# Reshaping an antibody interface against a Rhizobium sigma-70 region 4 protein

The starting design was an antibody Fv, a pair of heavy and light variable domains, set against a largely helical surface of an RNA polymerase sigma-70 region 4 domain-containing protein from Rhizobium. All structures and binding effects described here were computed, not measured.

Target sequence: MTASKASRNVVIERKRREGATLAALAEEFGVSQSTISQILAKQEKNRRAIKRRLEAPLRRVTKPYGGQ

Starting design: VH: QVQLLESGGKLVKPGGSLRLSCAASGFTFSDYDMIWIRQAPGKGLEWISYINKDGSEIIYADSLMGRFTISRDNAKNSLYLQMNSLRTEDTAVYYCARLPPQPEDEDDRIFIIDHWGQGTLVTVSS VL: DIVMTQSPLSLPVTPGEPASISCRSSQSLVNSIGNNNLEWYLQKPGQSPQLLIYLASMRLSGVPDRFSGSGSGTDFTLKISRVEAEDAGVYYCMQSLQLPLTFGGGTKVEIK

In silico complex, binder last:
């Protein structure tokens, strides 16, 4: 995969988090709304898998941020 | 509760040797890749070594110049760092730290540090 | 090696006010799937570091929502919307894209 597609997909995700619609992103990047949706779904699936791996044993015992 | 407890840090003279241990509890140690990181007094953090869950892959920071050896004993839930030819610049708090369980695809490796030990102080001084 | 540069080095903050910490990498931290491989750690006085934010913007469970991470590519920010006394310590960014893992120089947040 080329570096330009990875950079595009990072910008797409950031703008989506900032409130951009699928339609606005599709127009801006010159792709279909379905393509935007697939990019975001793949990134979300990967992030959930990472979250699950980071937090699987911790989910049974929450580490308190402000305590010991 | 995930715990990592380092031990063995003490004062040694330059040229000396020291072995650090890290006792793991609260998780299945043999499922996790582990690393050592150090922090010189009043300074930032420096990664120094990595070992995968079964000990088959080991990587060192180039700055160590072959002086340190990482190992693990999964039957004892322990991680080790053998340090030889110690120099004053090796003075630091040494942390063992845990990476999350790794996916099978090595292109998807996760180098996020999810837990750190308490640290053990190594002082190298004349 | 990827060089990580943090600013400011020291950040005195009045309780209840916002804080913002910058981290810049010498090369893009974006991997092939489009994730930013950037973490934020907090080292409270006398403690080891703890993870706050991973993948630039993902808050670890149990971390208060006053913490937020943003940025992409080479330029990243950690914000604390309303600083509390328990937030004091040294904040480090770290890149997780490749070995050697490399850290920013740290930002010491002090409560005034």
């Amino acid at each position: 995969m080329t570096a330009s597609k990875a950079s595009r997909n990072v910008v797409i995700e950031r703008k989506r988090r900032e409130g951009a619609t699928l339609a606005a992103l599709a127009e801006e990047f010159g792709v279909s709304q379905s393509t935007i949706s697939q990019i975001l779904a793949k990134q979300e699936k990967n992030r959930r898998a990472i979250k699950r791996r980071l937090e699987a044993p911790l989910r049974r015992v929450t580490k308190p941020y402000g305590g010991q | 509760q995930v715990q990592l407890l380092e031990s063995g840090g003490k004062l040694v003279k330059p040229g000396g040797s020291l072995r650090l241990s890290c006792a793991a509890s609260g998780f299945t140690f043999s499922d996790y890749d582990m690393i050592w990181i150090r922090q010189a007094p009043g300074k930032g953090l420096e990664w120094i070594s990595y070992i995968n869950k079964d000990g088959s892959e080991i990587i060192y920071a180039d700055s160590l110049m072959g002086r340190f050896t990482i190992s693990r004993d999964n039957a004892k839930n322990s991680l080790y760092l053998q340090m030889n030819s110690l120099r004053t610049e090796d003075t630091a708090v040494y942390y063992c730290a845990r990476l999350p369980p790794q996916p099978e695809d090595e292109d998807d490796r996760i180098f996020i540090i999810d837990h750190w030990g308490q640290g053990t102080l190594v002082t190298v001084s004349s | 090696d990827i060089v990580m540069t943090q600013s400011p080095l020291s950040l005195p903050v009045t309780p209840g006010e916002p804080a913002s910490i910058s981290c810049r990498s010498s090369q893009s931290l974006v991997n092939s799937i489009g994730n930013n491989n950037l973490e934020w750690y907090l080292q409270k006085p006398g403690q080891s570091p703890q993870l706050l934010i991973y993948l630039a913007s993902m808050r670890l469970s149990g971390v208060p929502d006053r913490f937020s991470g943003s940025g992409s590519g080479t330029d990243f920010t950690l914000k604390i919307s309303r600083v509390e006394a328990e937030d004091a310590g040294v904040y480090y960014c770290m890149q997780s894209l490749q070995l050697p893992l490399t850290f920013g120089g740290g930002t010491k947040v002090e409560i005034k």

Numbering runs sequentially along each chain, with no antibody numbering scheme. Binder residues are marked heavy or light, and all others belong to the target.

The heavy CDR3 loop lay across target I50, R53 and L54. Light CDR1 reached target A6, V10, N46 and R47, while light CDR2 and the adjacent light Y54 covered the stretch from target R47 to E55. Farther along, light framework residues surrounded target Y65.

## Round 1

Relative to the running best, at this point the starting design, heavy I112L + light I33T + light L60P weakened the predicted association with the target. The original side chains had touched target L54, N46 and E55, respectively. The variant could not be placed reliably, so the loss could not be traced to any one contact.

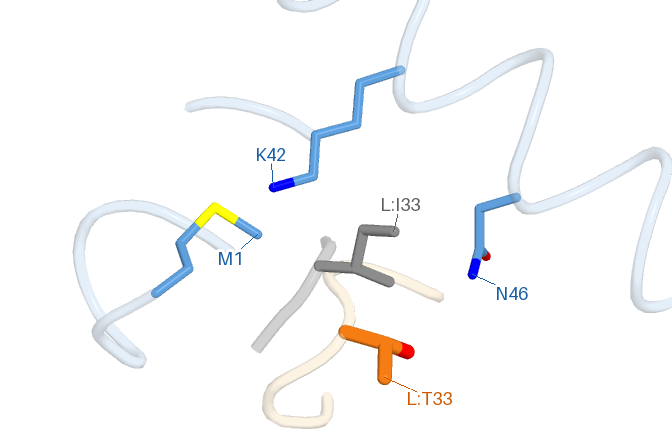
Light I33T near target M1, K42 and N46, with the old side chain gray, the new one orange and target residues blue. Only one of the repeated predictions is pictured each time, with dashes for its possible hydrogen bonds; a bond that most other predictions lack is treated as absent in the text.

## Round 2

Heavy P100I + light L60E was predicted to weaken binding. Heavy P100 had rested against target R53 and L54, and light L60 against target E55. Removing proline may have loosened the loop, and glutamate may have repelled E55, but no trustworthy pose emerged to support either idea.

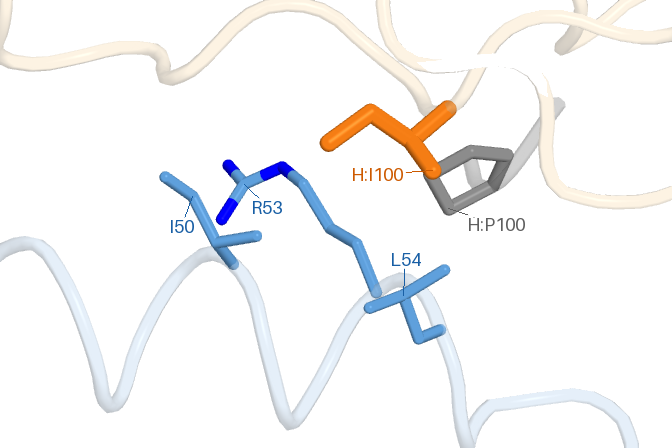
Heavy P100I with target I50, R53 and L54.

## Round 3

Modeling suggested that, upon heavy Q102M, the binder retained its affinity for the target. The position traded a backbone hydrogen bond to target R53 for nonpolar contact with I50 and L54, which suits methionine. However, heavy P100 lost its packing and light S61 lost a hydrogen bond to target E55. Gains and losses may have canceled, and the substitution was not kept.

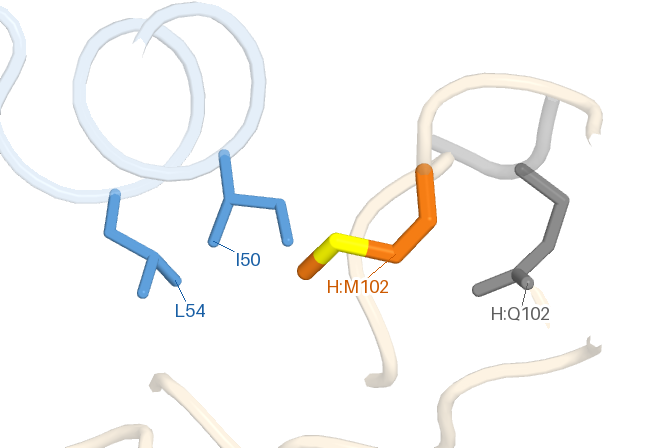
Heavy Q102M with target I50 and L54, the old binder overlaid on the new pose.

## Round 4

The modeled grip of the heavy N52S + heavy Q102V variant on the target loosened. Heavy N52 had made no lasting contact, whereas the heavy Q102 backbone had bonded to target R53. Branched valine might have suited that backbone less than glutamine or methionine, but the pose was uncertain and neither substitution was tested alone.

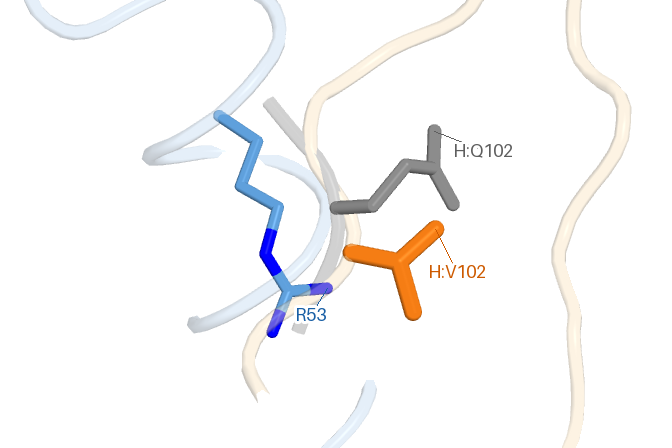
Heavy Q102V with target R53.

## Round 5

Against the target, the heavy I110D + light N35D + light L60F variant was predicted to perform worse than the running best. Heavy I110 had covered target I50, light N35 had hydrogen-bonded to N46 and R47, and light L60 had touched E55. Placing a charge beside nonpolar I50 was a plausible cost, though no dependable structure showed it.

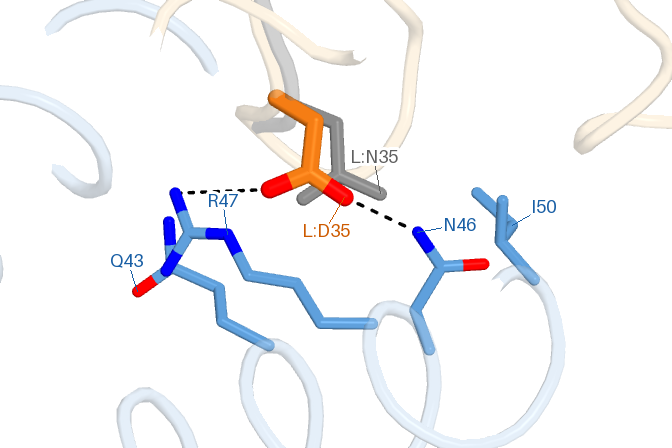
Light N35D with target Q43, N46, R47 and I50.

## Round 6

Heavy R98S was flagged as probably indistinguishable from the running best in predicted binding. Neither side chain touched the target consistently. Heavy D114 gained a salt bridge to target R59 without evident benefit, and the starting design remained the running best.

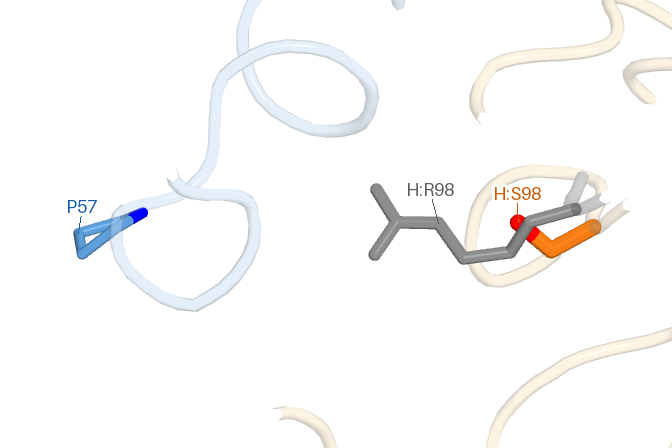
Heavy R98S with target P57.

## Round 7

Relative to the running best, heavy D114R strengthened the predicted association with the target. Aspartate had only grazed target L54, but arginine lay against it and hydrogen-bonded to its backbone. Arginine's reach probably helped, as carbonyls near a helix's end are often free to accept hydrogen bonds.

Light Y54 also gained a hydrogen bond to target E55 while leaving I50, and light K44 let go of target Y65. The substitution was carried forward.

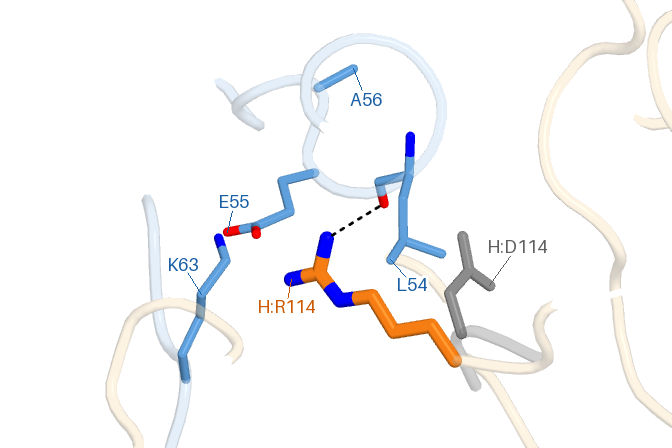
Heavy D114R with target L54, E55, A56 and K63.

## Round 8

Heavy P100L + heavy I112T weakened computed binding. Both positions kept their target partners, R53 and L54 for the first and L54 for the second. Despite new contacts elsewhere, the backbone bonds from heavy Q102 to target R53 and from light S61 to target E55 disappeared. Proline may have held the loop in shape, or polar threonine may have covered L54 poorly.

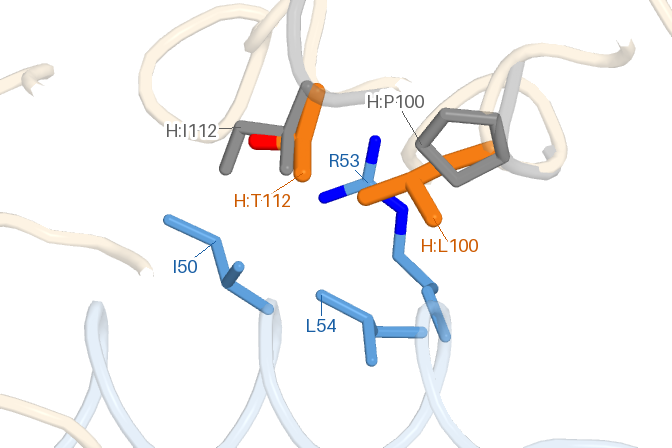
Heavy P100L + heavy I112T with target I50, R53 and L54.

## Round 9

Modeling suggested that, upon light L55Y, the binder lost affinity for the target. Leucine had spanned target R47 and I50, whereas tyrosine met only I50, and heavy I110 parted from target R53. Other residues gained contacts with target I50 and N46, but the rigid ring apparently fitted less well than the compact leucine.

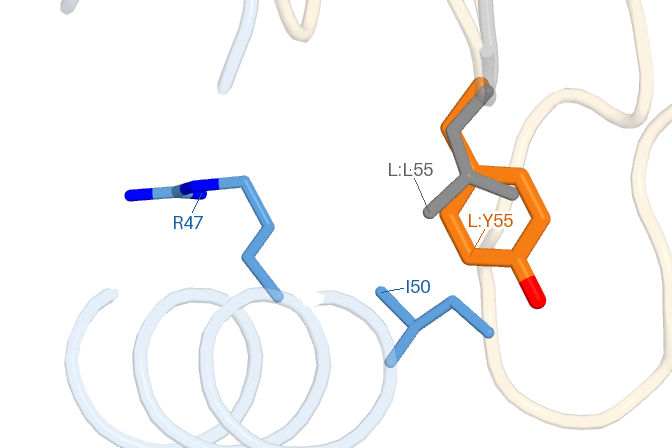
Light L55Y with target R47 and I50.

## Round 10

The predicted grip of the light I33Y + light S57T variant on the target tightened. Tyrosine kept the contact with target N46 and added K42, whose long aliphatic stem offers a surface for a ring. Nearby, light N31, S32 and N35 gained hydrogen bonds to target N46, K42 and Q43, respectively.

Light position 57 merely shifted from brushing target R47 to brushing R17. The contacts pointed toward the tyrosine, but its effect was not isolated. Both substitutions were kept.

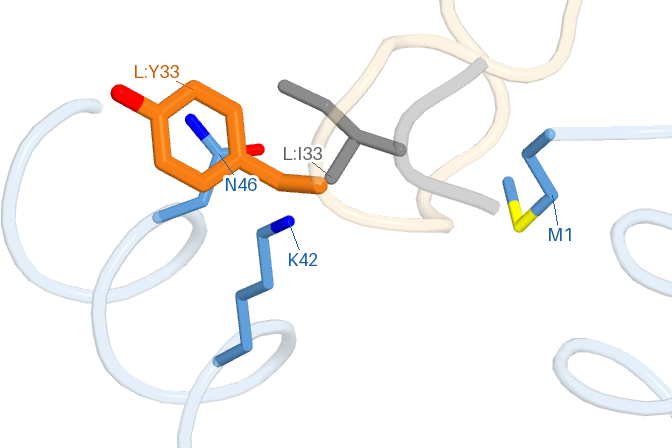
Light I33Y with target M1, K42 and N46.

## Round 11

Against the target, the heavy P103D + light Y33A + light Y54L variant was computed to perform worse than the running best. Aspartate scarcely reached target R53, alanine gave up packing with K42 and N46 for a backbone bond to Q43, and leucine lost I50 and E55. The binder shifted, and heavy E106 formed a salt bridge with target R53. Losing the rings probably outweighed such gains, though the blame could not be divided.

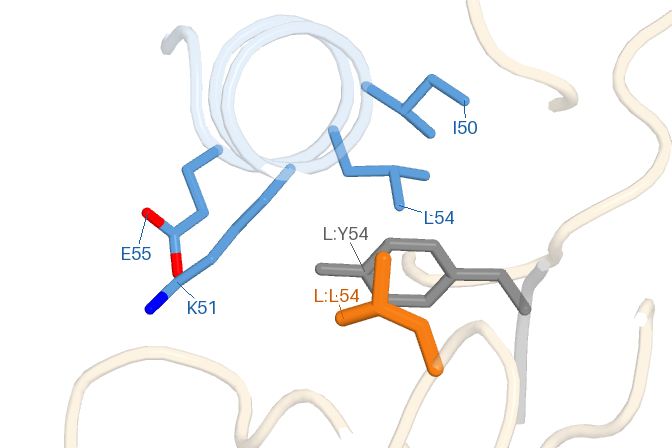
Light Y54L with target I50, K51, L54 and E55.

## Round 12

Heavy P103V + heavy I112L + light S32Y was predicted to weaken binding. The positions kept their respective target partners, R53, L54 and K42, and tyrosine added packing against K42. These direct contacts did not explain the result. The cost may have lain elsewhere, since heavy Q102 lost its backbone bond to target R53, and light N35 and Y54 lost some packing.

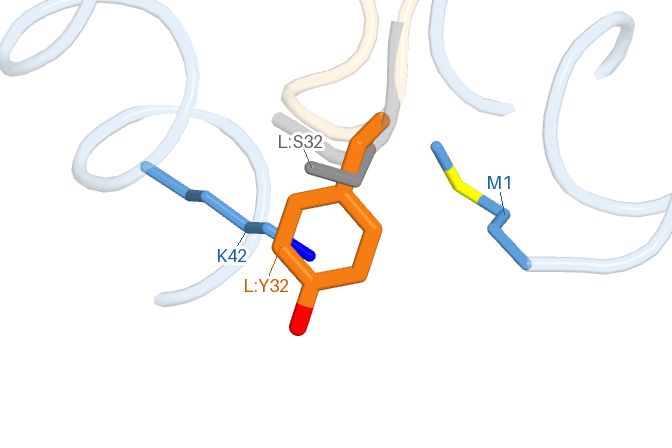
Light S32Y with target M1 and K42.

## Round 13

Relative to the running best, light G34E greatly weakened the predicted association with the target. Glutamate preserved glycine's backbone bond to target Q43, leaned on N9 and Q43, and hydrogen-bonded to N9. These added contacts left the drop unexplained. Replacing flexible glycine or partly burying a charge may have carried a hidden cost in this sequence background.

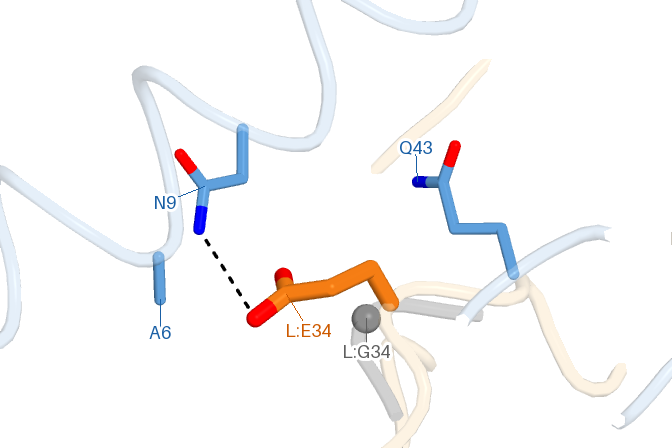
Light G34E with target A6, N9 and Q43.

## Round 14

Light S61K had no appreciable effect on predicted binding. Both residues bonded to target E55 through the backbone, which probably explained why the side chain could change. The substitution was not kept.

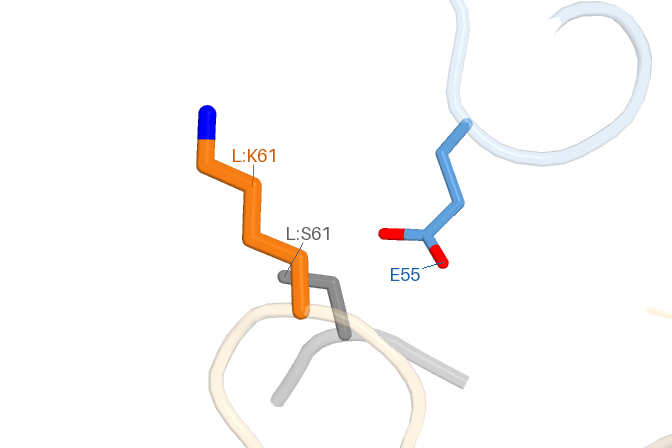
Light S61K with target E55.

## Round 15

Modeling suggested that, upon heavy P103Y + light Y33I, the binder lost affinity for the target. Heavy Y103 still met target R53, but the restored isoleucine kept only N46 and lost K42. The binder moved, and light N31 and S32 lost the hydrogen bonds gained in round 10. This was consistent with a useful light Y33, although the proline replacement could also have been responsible.

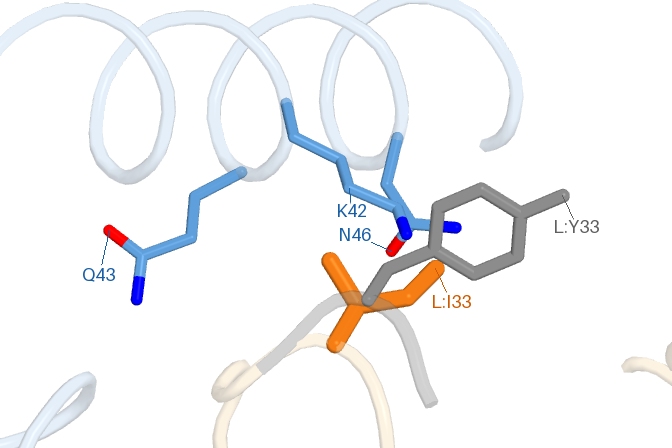
Light Y33I with target K42, Q43 and N46.

## Round 16

The computed grip of the heavy E104L + heavy F111R + light G34E variant on the target tightened. Where glycine had offered a backbone bond to target Q43, glutamate nestled against A6, N9 and Q43 and hydrogen-bonded to the latter two. Light S72 gained a bond to target R14 and light M58 reached K51, while heavy P100 and P101 lost packing with R53.

Neither substituted heavy position touched the target steadily, before or after. Yet light G34E alone had fared far worse, so one or both heavy substitutions mattered, perhaps through loop shape or by offsetting the added negative charge. All three were carried forward.

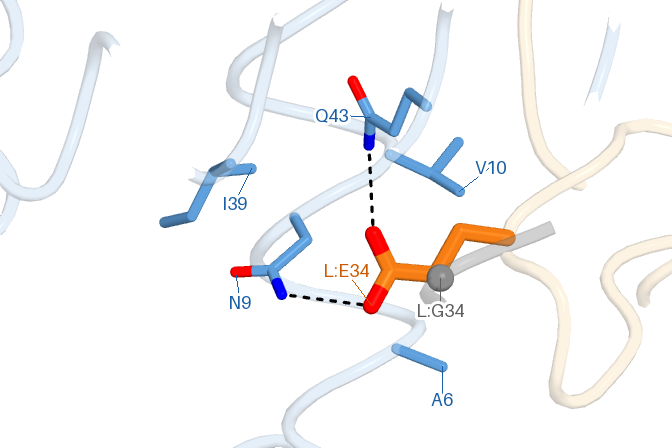
Light G34E with target A6, N9, V10, I39 and Q43.

## Round 17

Against the target, the heavy I112F variant was predicted to perform far worse than the running best. Phenylalanine kept target L54 and added I50, but the binder shifted. Heavy P101 lost its backbone bond to target R53, and light L55 lost contact with R47. The ring was probably too bulky for the space isoleucine had filled.

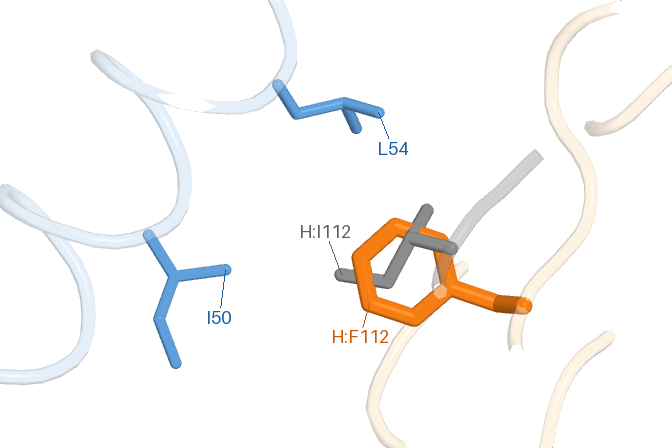
Heavy I112F with target I50 and L54.

## The final design

The overall best came from round 16: VH: QVQLLESGGKLVKPGGSLRLSCAASGFTFSDYDMIWIRQAPGKGLEWISYINKDGSEIIYADSLMGRFTISRDNAKNSLYLQMNSLRTEDTAVYYCARLPPQPLDEDDRIRIIRHWGQGTLVTVSS VL: DIVMTQSPLSLPVTPGEPASISCRSSQSLVNSYENNNLEWYLQKPGQSPQLLIYLATMRLSGVPDRFSGSGSGTDFTLKISRVEAEDAGVYYCMQSLQLPLTFGGGTKVEIK

It carried heavy E104L + heavy F111R + heavy D114R + light I33Y + light G34E + light S57T and was predicted to bind far better than the start. Its interface, modeled with moderate confidence, now included target N9, R14 and R17 but no longer Y65.

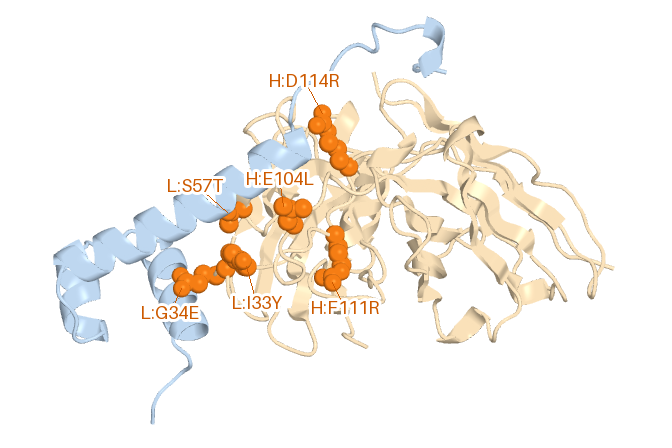
The final complex, with the target pale blue, the binder pale orange and side chains that differ from the start as orange spheres.

## What this target wants from a binder

The predictions favored compact nonpolar side chains over target I50, R53 and L54, supplied by heavy P100, P103, I110 and I112 and light L55, with heavy CDR3 backbone bonds to target R53. The clearest single gain was a long hydrogen-bond donor, heavy R114, reaching the target L54 backbone.

They also favored designs with tyrosines at light 33, beside target N46, and light 54, beside target K51, L54 and E55, although that evidence came from combined substitutions. Light E34, facing target N9 and Q43, was favored only in the company of heavy L104 and R111. Heavy 98 tolerated serine, heavy 102 methionine and light 61 lysine.

The predictions argued against aromatic bulk at heavy 112 or light 55, and against light G34E alone. Less directly, they disfavored replacing heavy P100, heavy P103 or light L60, or putting a charge against target I50. Extra contacts were a poor guide by themselves, especially when they displaced existing ones.